Editing an antibody Fv against TonB

The target was the energy transducer TonB from Hymenobacter: MRPHFTGGDAALISYMTKNMHYPDGARQLKVTGKVYIRFILSAAGRITDASVVRGPGGGLNEEALRLVWLMPPWQPGYQRGQAVRVVCTMPIEFQL

The starting antibody Fv, numbered sequentially along each chain: VH: EVQLVESGGGLVQPGGSLRLSCAASGFTFSSKLMSWVRQAPGKGLEWVSVIYSDGSTYYADSVKGRFTISRHNSKNTLYLQMNSLRAEDTAVYYCARGFILFDVWGQGTTVTVSS VL: DIVMTQSPSFLSASVGDRVTITCRASQGSGNIAAWYQQKPGKAPKLLIYANDRLQSGVPSRFSGSGSGTEFTLTISSLQPEDFATYYCQQWDVDYGTTFGQGTKLEIK

All structures and binding outcomes below are computational predictions, and none has been measured.

In mutant 1, heavy-chain Tyr52→Arg + light-chain Ser29→Thr + light-chain Ala50→Val, the predicted hold on the target was weaker than in the starting design, which remained the reference. Heavy-chain Tyr52 had rested against the target's Glu62 and light-chain Ala50 against its Leu70, while light-chain Ser29 only grazed its His21. Arginine might seem a natural partner for glutamate, but the mutant could not be placed reliably, so no new contact could be read and no single edit blamed.

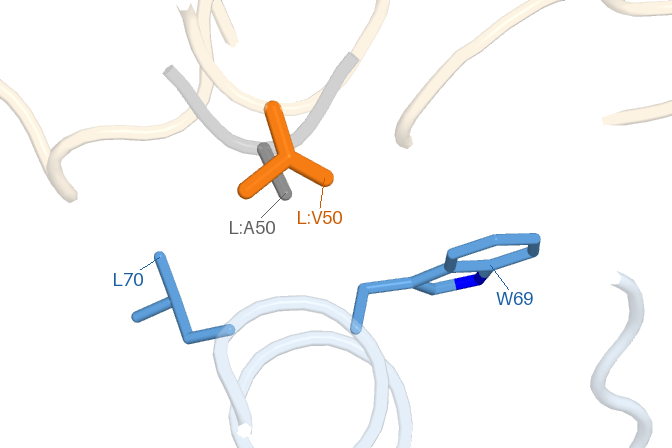
Light-chain Ala50→Val near the target's Trp69 and Leu70, with the old side chain in gray, the new one in orange and target residues in blue. Only one of the repeated predictions is pictured each time, with dashes for its possible hydrogen bonds; the text goes by what most predictions agree on, which may be fewer bonds.

Where light-chain Val93→Ile was made, in mutant 2, predicted affinity slipped. This CDR-L3 valine had sat against the target's Pro23 and Glu63. Isoleucine is only one carbon larger, yet the binding arrangement became uncertain, perhaps because the site has little spare room. Valine was kept.

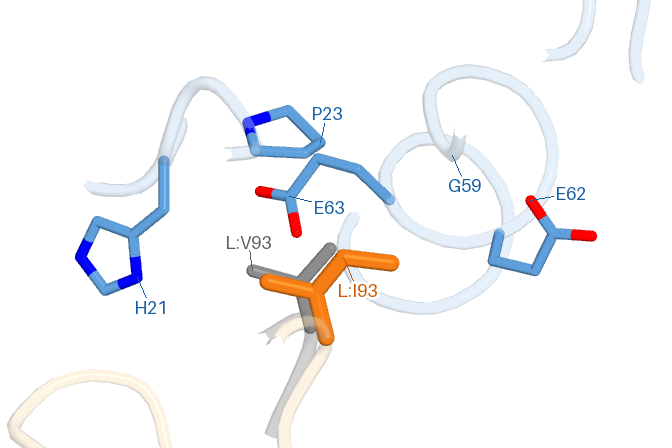
Light-chain Val93→Ile with the target's His21, Pro23, Gly59, Glu62 and Glu63.

Mutant 3, heavy-chain Ile100→Leu + light-chain Gly30→Lys, was predicted to be a better binder than the reference. In CDR-H3, the isoleucine had touched Glu62 and Leu65 on a target helix, and the leucine, which branches farther from the backbone, lay against Leu65 and Arg66 instead. In CDR-L1, glycine had offered no lasting contact, whereas the long lysine reached the target's His21 and Arg66. Light-chain Asp94 also gained a hydrogen bond to that histidine. Either edit could have been responsible, and both entered the new reference.

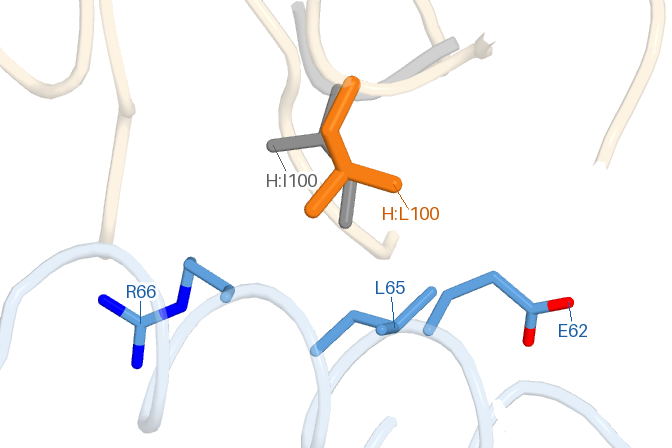
Heavy-chain Ile100→Leu with the target's Glu62, Leu65 and Arg66.

Modelling suggested that light-chain Asp94→Tyr, mutant 4, greatly hindered recognition of the target. The aspartate had lain close to the target's Asp24, a seemingly awkward pairing of like charges, but it hydrogen-bonded to that residue's backbone and to His21. With tyrosine, no dependable complex emerged. A compact hydrogen-bond acceptor was probably worth more here than relief from repulsion, and the aspartate stayed.

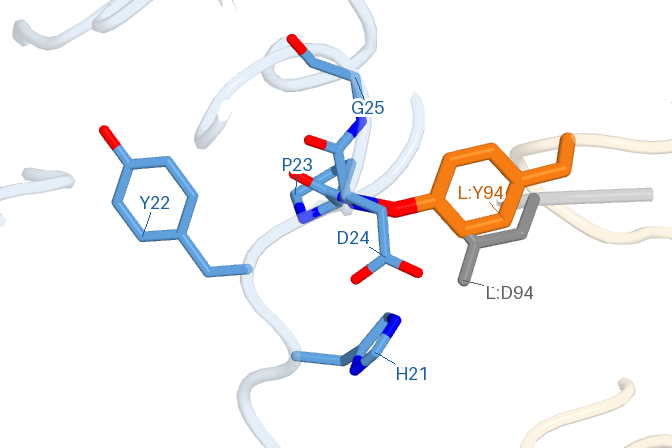
Light-chain Asp94→Tyr beside the target's His21 to Gly25 segment.

When heavy-chain Leu100→Ser + light-chain Arg53→Trp + light-chain Val93→Leu were introduced in mutant 5, predicted binding became much looser. The edits removed a leucine lying on the target's Leu65 and Arg66, an arginine bonded to the backbone of its Leu70 and Met71, and a valine fitted against its His21, Pro23 and Gly59. Serine offers little nonpolar surface, and tryptophan cannot reproduce arginine's fan of hydrogen-bond donors. The mutant's placement was too uncertain to show what mattered most, and it was dropped.

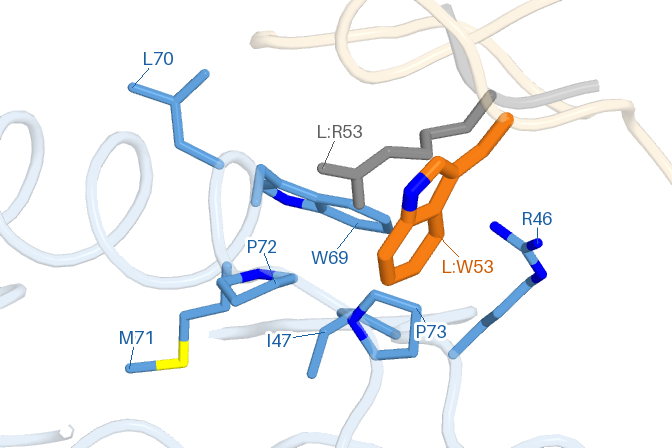
Light-chain Arg53→Trp with the target's Arg46, Trp69, Leu70 and Met71.

In mutant 6, heavy-chain Leu101→Phe, the predicted hold on the target was much stronger. Both side chains packed against the target's Trp69, but a flat aromatic ring probably matched the broad indole surface better. Light-chain Asn31 gained a hydrogen bond from its backbone to the target's Arg66, while light-chain Lys30 lost touch with that arginine and light-chain Tyr49 lost its bond to the target's Ile47 backbone. This mutant became the reference.

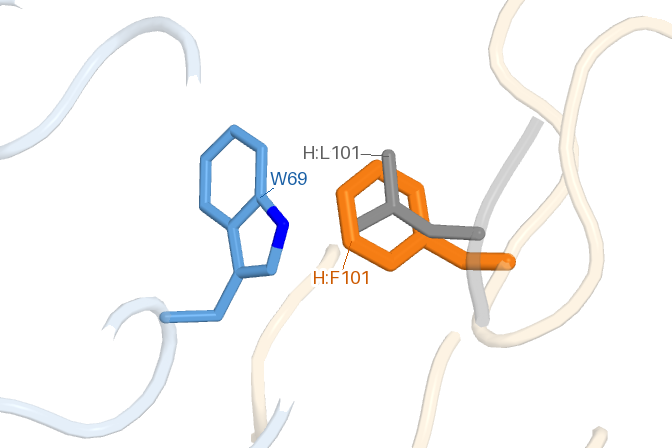
Heavy-chain Leu101→Phe with the target's Trp69.

Where heavy-chain Ser31→Asp + heavy-chain Leu33→Glu were made, in mutant 7, computed affinity fell. These CDR-H1 positions had contributed little contact. The new aspartate formed a salt bridge with the target's Arg38 and a backbone hydrogen bond to its Ser51, and the glutamate bonded to its Val52 backbone. However, light-chain Lys30 and Val93 came away from the target's Asn19 and Gly59, respectively. Gains on one side may have disturbed the fit on the other, and the reference stood.

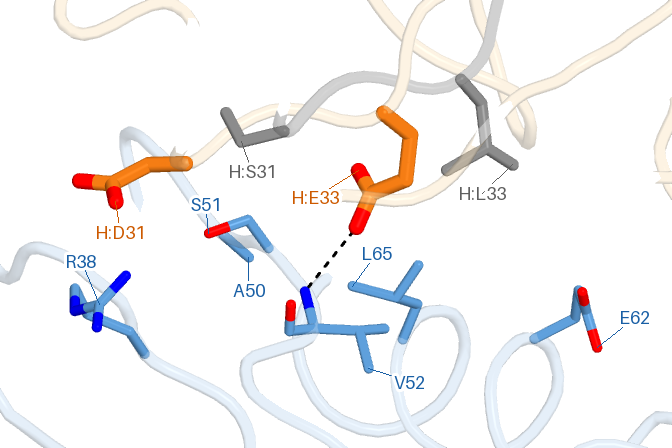
Heavy-chain Ser31→Asp + heavy-chain Leu33→Glu with the target's Arg38, Ser51, Val52 and Glu62.

Mutant 8, heavy-chain Leu100→Phe + light-chain Ile32→Arg + light-chain Trp91→Tyr, was predicted to bind far worse than the reference. The phenylalanine extended the leucine's contacts to the target's Trp69, but light-chain Tyr49 and Ala50 lost their contact with that ring. The arginine bonded to the target's Asn19 while giving up the isoleucine's packing on Arg66, and the smaller tyrosine no longer reached Glu62. Together the edits seemed to unsettle the fit around the helix, and none was kept.

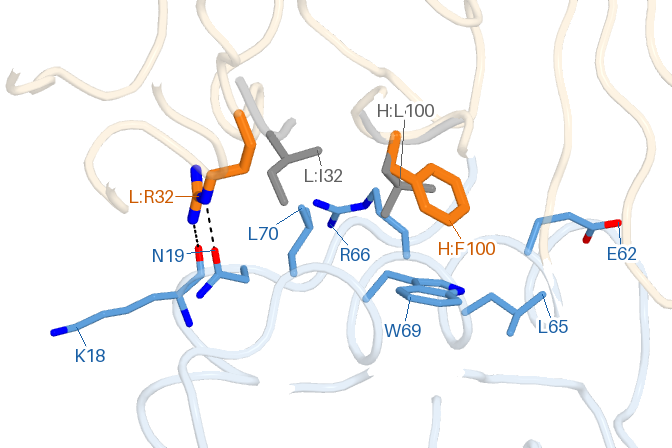
Heavy-chain Leu100→Phe + light-chain Ile32→Arg with the target's Asn19, Leu65, Arg66, Trp69 and Leu70, the old binder overlaid on the new pose.

Modelling suggested that mutant 9, heavy-chain Lys32→Ser + heavy-chain Leu100→Ile + light-chain Arg53→Lys, severely hindered recognition. Serine forfeited the salt bridge to the target's Asp49, and isoleucine held its Leu65 but not Arg66. Light-chain Arg53 had hydrogen-bonded to the target backbone at Trp69, Leu70 and Met71, where the helix ends, and lysine merely brushed these residues. Keeping the charge thus did not preserve the bonding geometry. Any of these losses could have contributed, and the reference was unchanged.

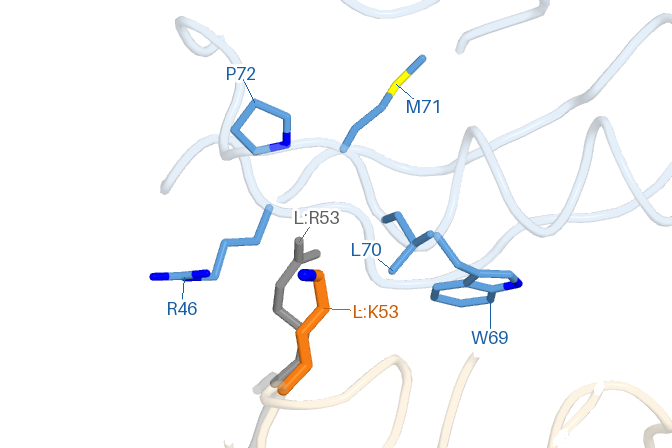
Light-chain Arg53→Lys with the target's Arg46, Trp69, Leu70 and Met71.

When heavy-chain Leu33→Glu was introduced alone, in mutant 10, predicted binding was much looser. The leucine had only skimmed the target's Glu62, while the glutamate touched its Ser51 and bonded to its Val52 backbone. As in mutant 7, light-chain contacts with the target's Asn19 and Gly59 disappeared, and here light-chain Arg53 also lost its bond to the target's Leu70. The new acid may have shifted the binder unfavorably in this background, and it was not adopted.

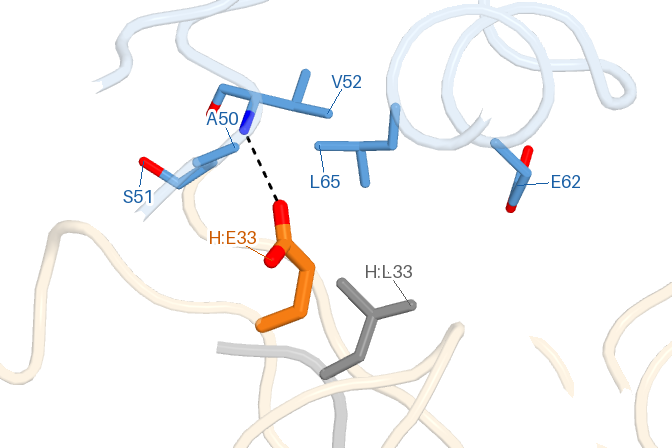
Heavy-chain Leu33→Glu with the target's Ser51, Val52, Glu62 and Leu65.

In mutant 11, heavy-chain Tyr52→Asn + heavy-chain Phe101→Leu + light-chain Tyr49→Asn, the predicted hold was far weaker. Three aromatic rings went at once: heavy-chain Tyr52 from the target's Glu62, and heavy-chain Phe101 and the light-chain framework residue Tyr49 from its Trp69. No trustworthy complex was obtained. Undoing the edit of mutant 6 probably accounted for part of the loss, and all three rings were retained.

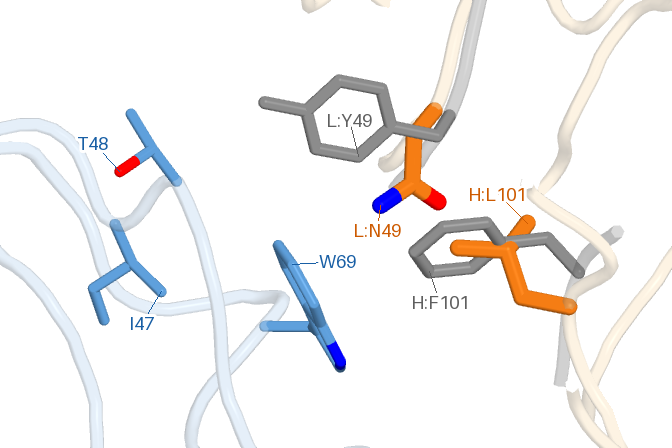
Light-chain Tyr49→Asn + heavy-chain Phe101→Leu with the target's Ile47, Thr48 and Trp69, the mutant overlaid on the earlier design's pose.

Where heavy-chain Ser56→Asn was made, in mutant 12, predicted affinity was essentially preserved. Neither residue at this CDR-H2 position engaged the target steadily, so a swap between small polar side chains had little to alter, although light-chain Ala50 lost contact with the target's Trp69. The reference kept its serine.

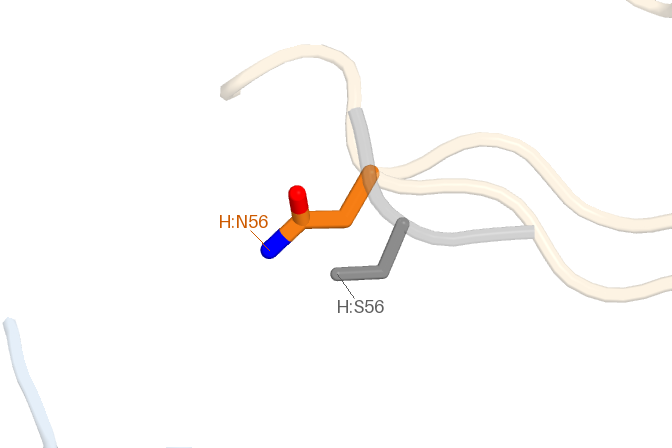
Heavy-chain Ser56→Asn, with no target residue close enough to be drawn.

Mutant 13, heavy-chain Ser31→Asp + heavy-chain Leu33→Glu + heavy-chain Tyr58→Lys, was predicted to bind better than the reference. The aspartate again paired with the target's Arg38, but the glutamate now only grazed its Leu65. Heavy-chain Phe99 gained packing on the target's Glu62 and Leu65, and heavy-chain Leu100 reached its Trp69. Only the lysine distinguished this design from mutant 7, so it made the difference in this background. Like the tyrosine before it, it had no steady target contact, so direct contacts did not explain its effect; it may have offset the added negative charge. All three edits entered the reference.

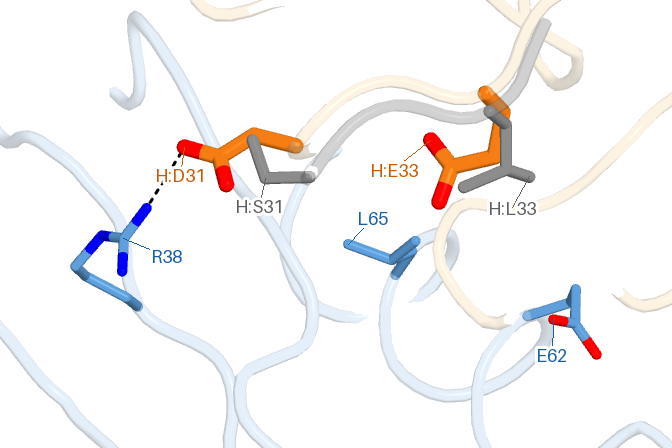
Heavy-chain Ser31→Asp + heavy-chain Leu33→Glu with the target's Arg38, Glu62 and Leu65.

Modelling suggested that mutant 14, heavy-chain Tyr52→Asp + light-chain Asn31→Gln + light-chain Val93→Tyr, strongly hindered recognition. The aspartate put a negative charge beside the target's Glu62, where a ring had packed, and the glutamine lost the asparagine's backbone hydrogen bond to the target's Arg66. The new tyrosine kept the valine's contacts with the target's Pro23 and Gly59 and added Glu62. Repulsion and crowding were both plausible costs, and the mutant was set aside.

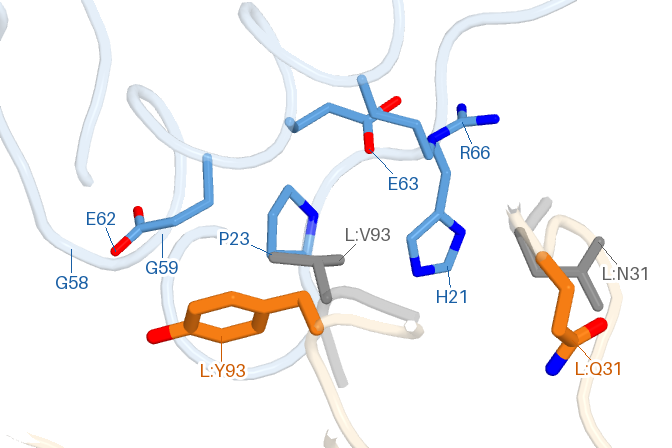
Light-chain Val93→Tyr + light-chain Asn31→Gln with the target's Pro23, Gly59, Glu62 and Arg66.

When heavy-chain Asp31→Ser was introduced in mutant 15, predicted binding held roughly steady. The salt bridge to the target's Arg38 vanished, and the restored serine only brushed its Ser51. The bridge therefore seemed to add little, as often happens when charges must give up water to pair. With no clear gain, the reference kept its aspartate.

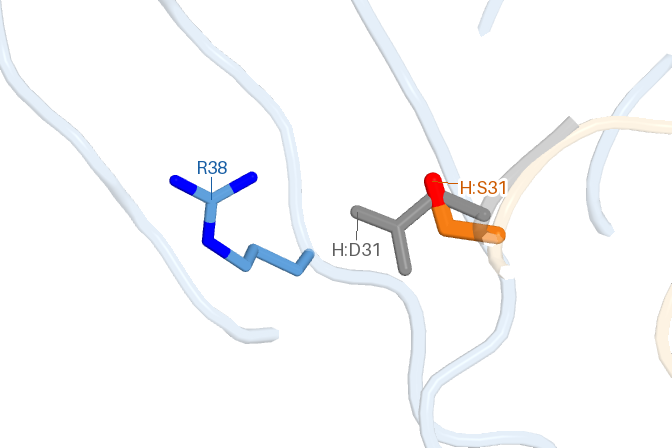
Heavy-chain Asp31→Ser with the target's Arg38.

In mutant 16, heavy-chain Phe99→Ile + heavy-chain Phe101→Tyr, the predicted hold was much weaker. The isoleucine kept contact with the target's Glu62 but lost Leu65, and the tyrosine scarcely met its Trp69, perhaps because the added hydroxyl was hard to accommodate. Heavy-chain Lys32 also lost its salt bridge to the target's Asp49, and heavy-chain Glu33 came near the like-charged target Glu62. The two edits could not be separated, and both phenylalanines stayed.

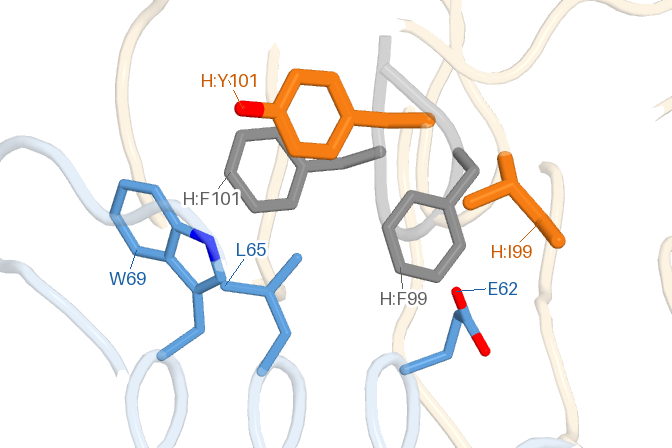
Heavy-chain Phe99→Ile + heavy-chain Phe101→Tyr with the target's Glu62, Leu65 and Trp69.

Where light-chain Asn51→Val + light-chain Asp94→Arg were made, in mutant 17, predicted affinity declined. Both asparagine and valine only skirted the target's Leu70. The arginine touched the target's Asp24 without forming a salt bridge, and it lost the aspartate's hydrogen bonds to His21 and the Asp24 backbone. Light-chain Ser29 took over bonding to that histidine, but heavy-chain Lys32 parted from the target's Asp49. As in mutant 4, losing the acceptor probably mattered, and the reference was retained.

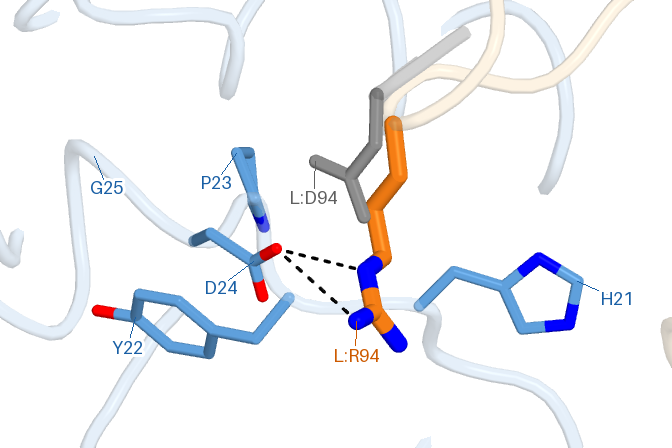
Light-chain Asp94→Arg beside the target's His21 to Gly25 segment.

Mutant 18, heavy-chain Phe99→Leu + light-chain Lys30→Tyr + light-chain Trp91→Tyr, was predicted to bind worse than the reference. The leucine lost the target's Leu65 and hardly reached its Glu62. Light-chain Tyr30 lay on the target's His21 and Arg66 but gave up the lysine's bond to the Lys18 backbone and its contact with Asn19, while light-chain Tyr91 lost the target's Arg66. Heavy-chain Tyr52 and Lys58 gained a hydrogen bond and a salt bridge, respectively, to the target's Glu62, which apparently did not compensate. The edits were dropped.

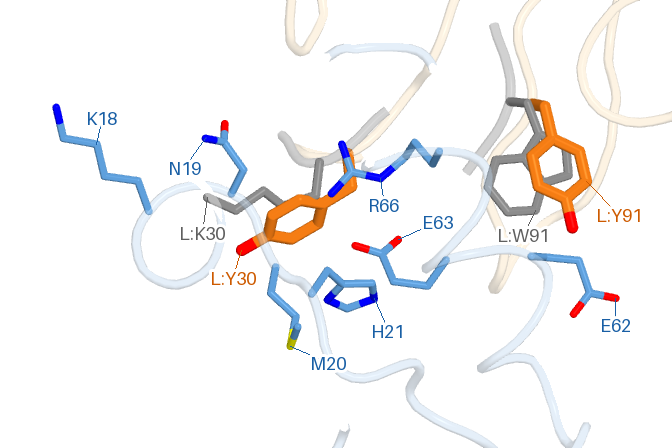
Light-chain Lys30→Tyr + light-chain Trp91→Tyr with the target's Lys18, Asn19, His21, Glu62 and Arg66.

The best design overall was mutant 13, which had a confidently modelled interface and was predicted to bind far better than the starting Fv. It carried heavy-chain Ser31→Asp + Leu33→Glu + Tyr58→Lys + Ile100→Leu + Leu101→Phe, together with light-chain Gly30→Lys.

Its sequence was: VH: EVQLVESGGGLVQPGGSLRLSCAASGFTFSDKEMSWVRQAPGKGLEWVSVIYSDGSTKYADSVKGRFTISRHNSKNTLYLQMNSLRAEDTAVYYCARGFLFFDVWGQGTTVTVSS VL: DIVMTQSPSFLSASVGDRVTITCRASQGSKNIAAWYQQKPGKAPKLLIYANDRLQSGVPSRFSGSGSGTEFTLTISSLQPEDFATYYCQQWDVDYGTTFGQGTKLEIK

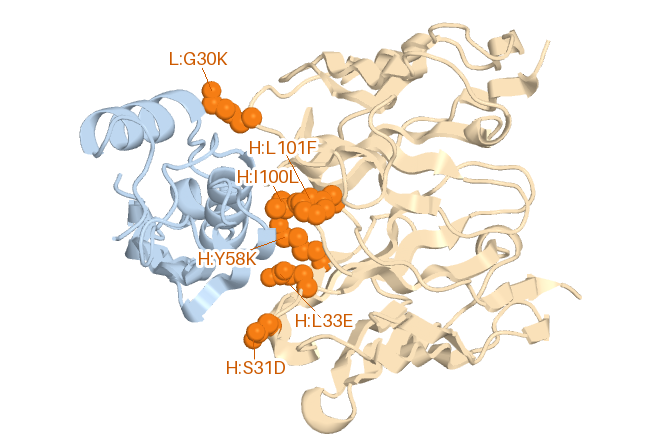
The whole final complex, with the target in pale blue, the binder in pale orange and side chains that differ from the start as orange spheres.

Taken together, the predictions favored close nonpolar and aromatic packing along the target helix bearing Glu62, Leu65, Arg66, Trp69 and Leu70. The clearest preference was for phenylalanine at heavy-chain 101, against the target's Trp69. Around it, the favored set was heavy-chain Tyr52, Phe99 and Leu100 with light-chain Ile32, Tyr49 and Trp91, although these were only ever edited alongside other positions.

At the edges, the predictions favored specific hydrogen-bonding shapes: light-chain Asp94 at the target's His21 and Asp24 backbone and, on less direct evidence, light-chain Arg53 at the end of the helix and light-chain Lys30 at the target's Lys18 backbone. The salt bridge from heavy-chain Lys32 to the target's Asp49 appeared worth keeping, whereas the one from heavy-chain Asp31 to its Arg38 appeared dispensable.

The predictions argued against anything larger than valine at light-chain 93, against stripping rings from the helix contacts, and against glutamate at heavy-chain 33 without heavy-chain Lys58. They also argued against replacing light-chain Asp94 merely because it sits near a like charge, since on this target its hydrogen bonds appeared to matter more.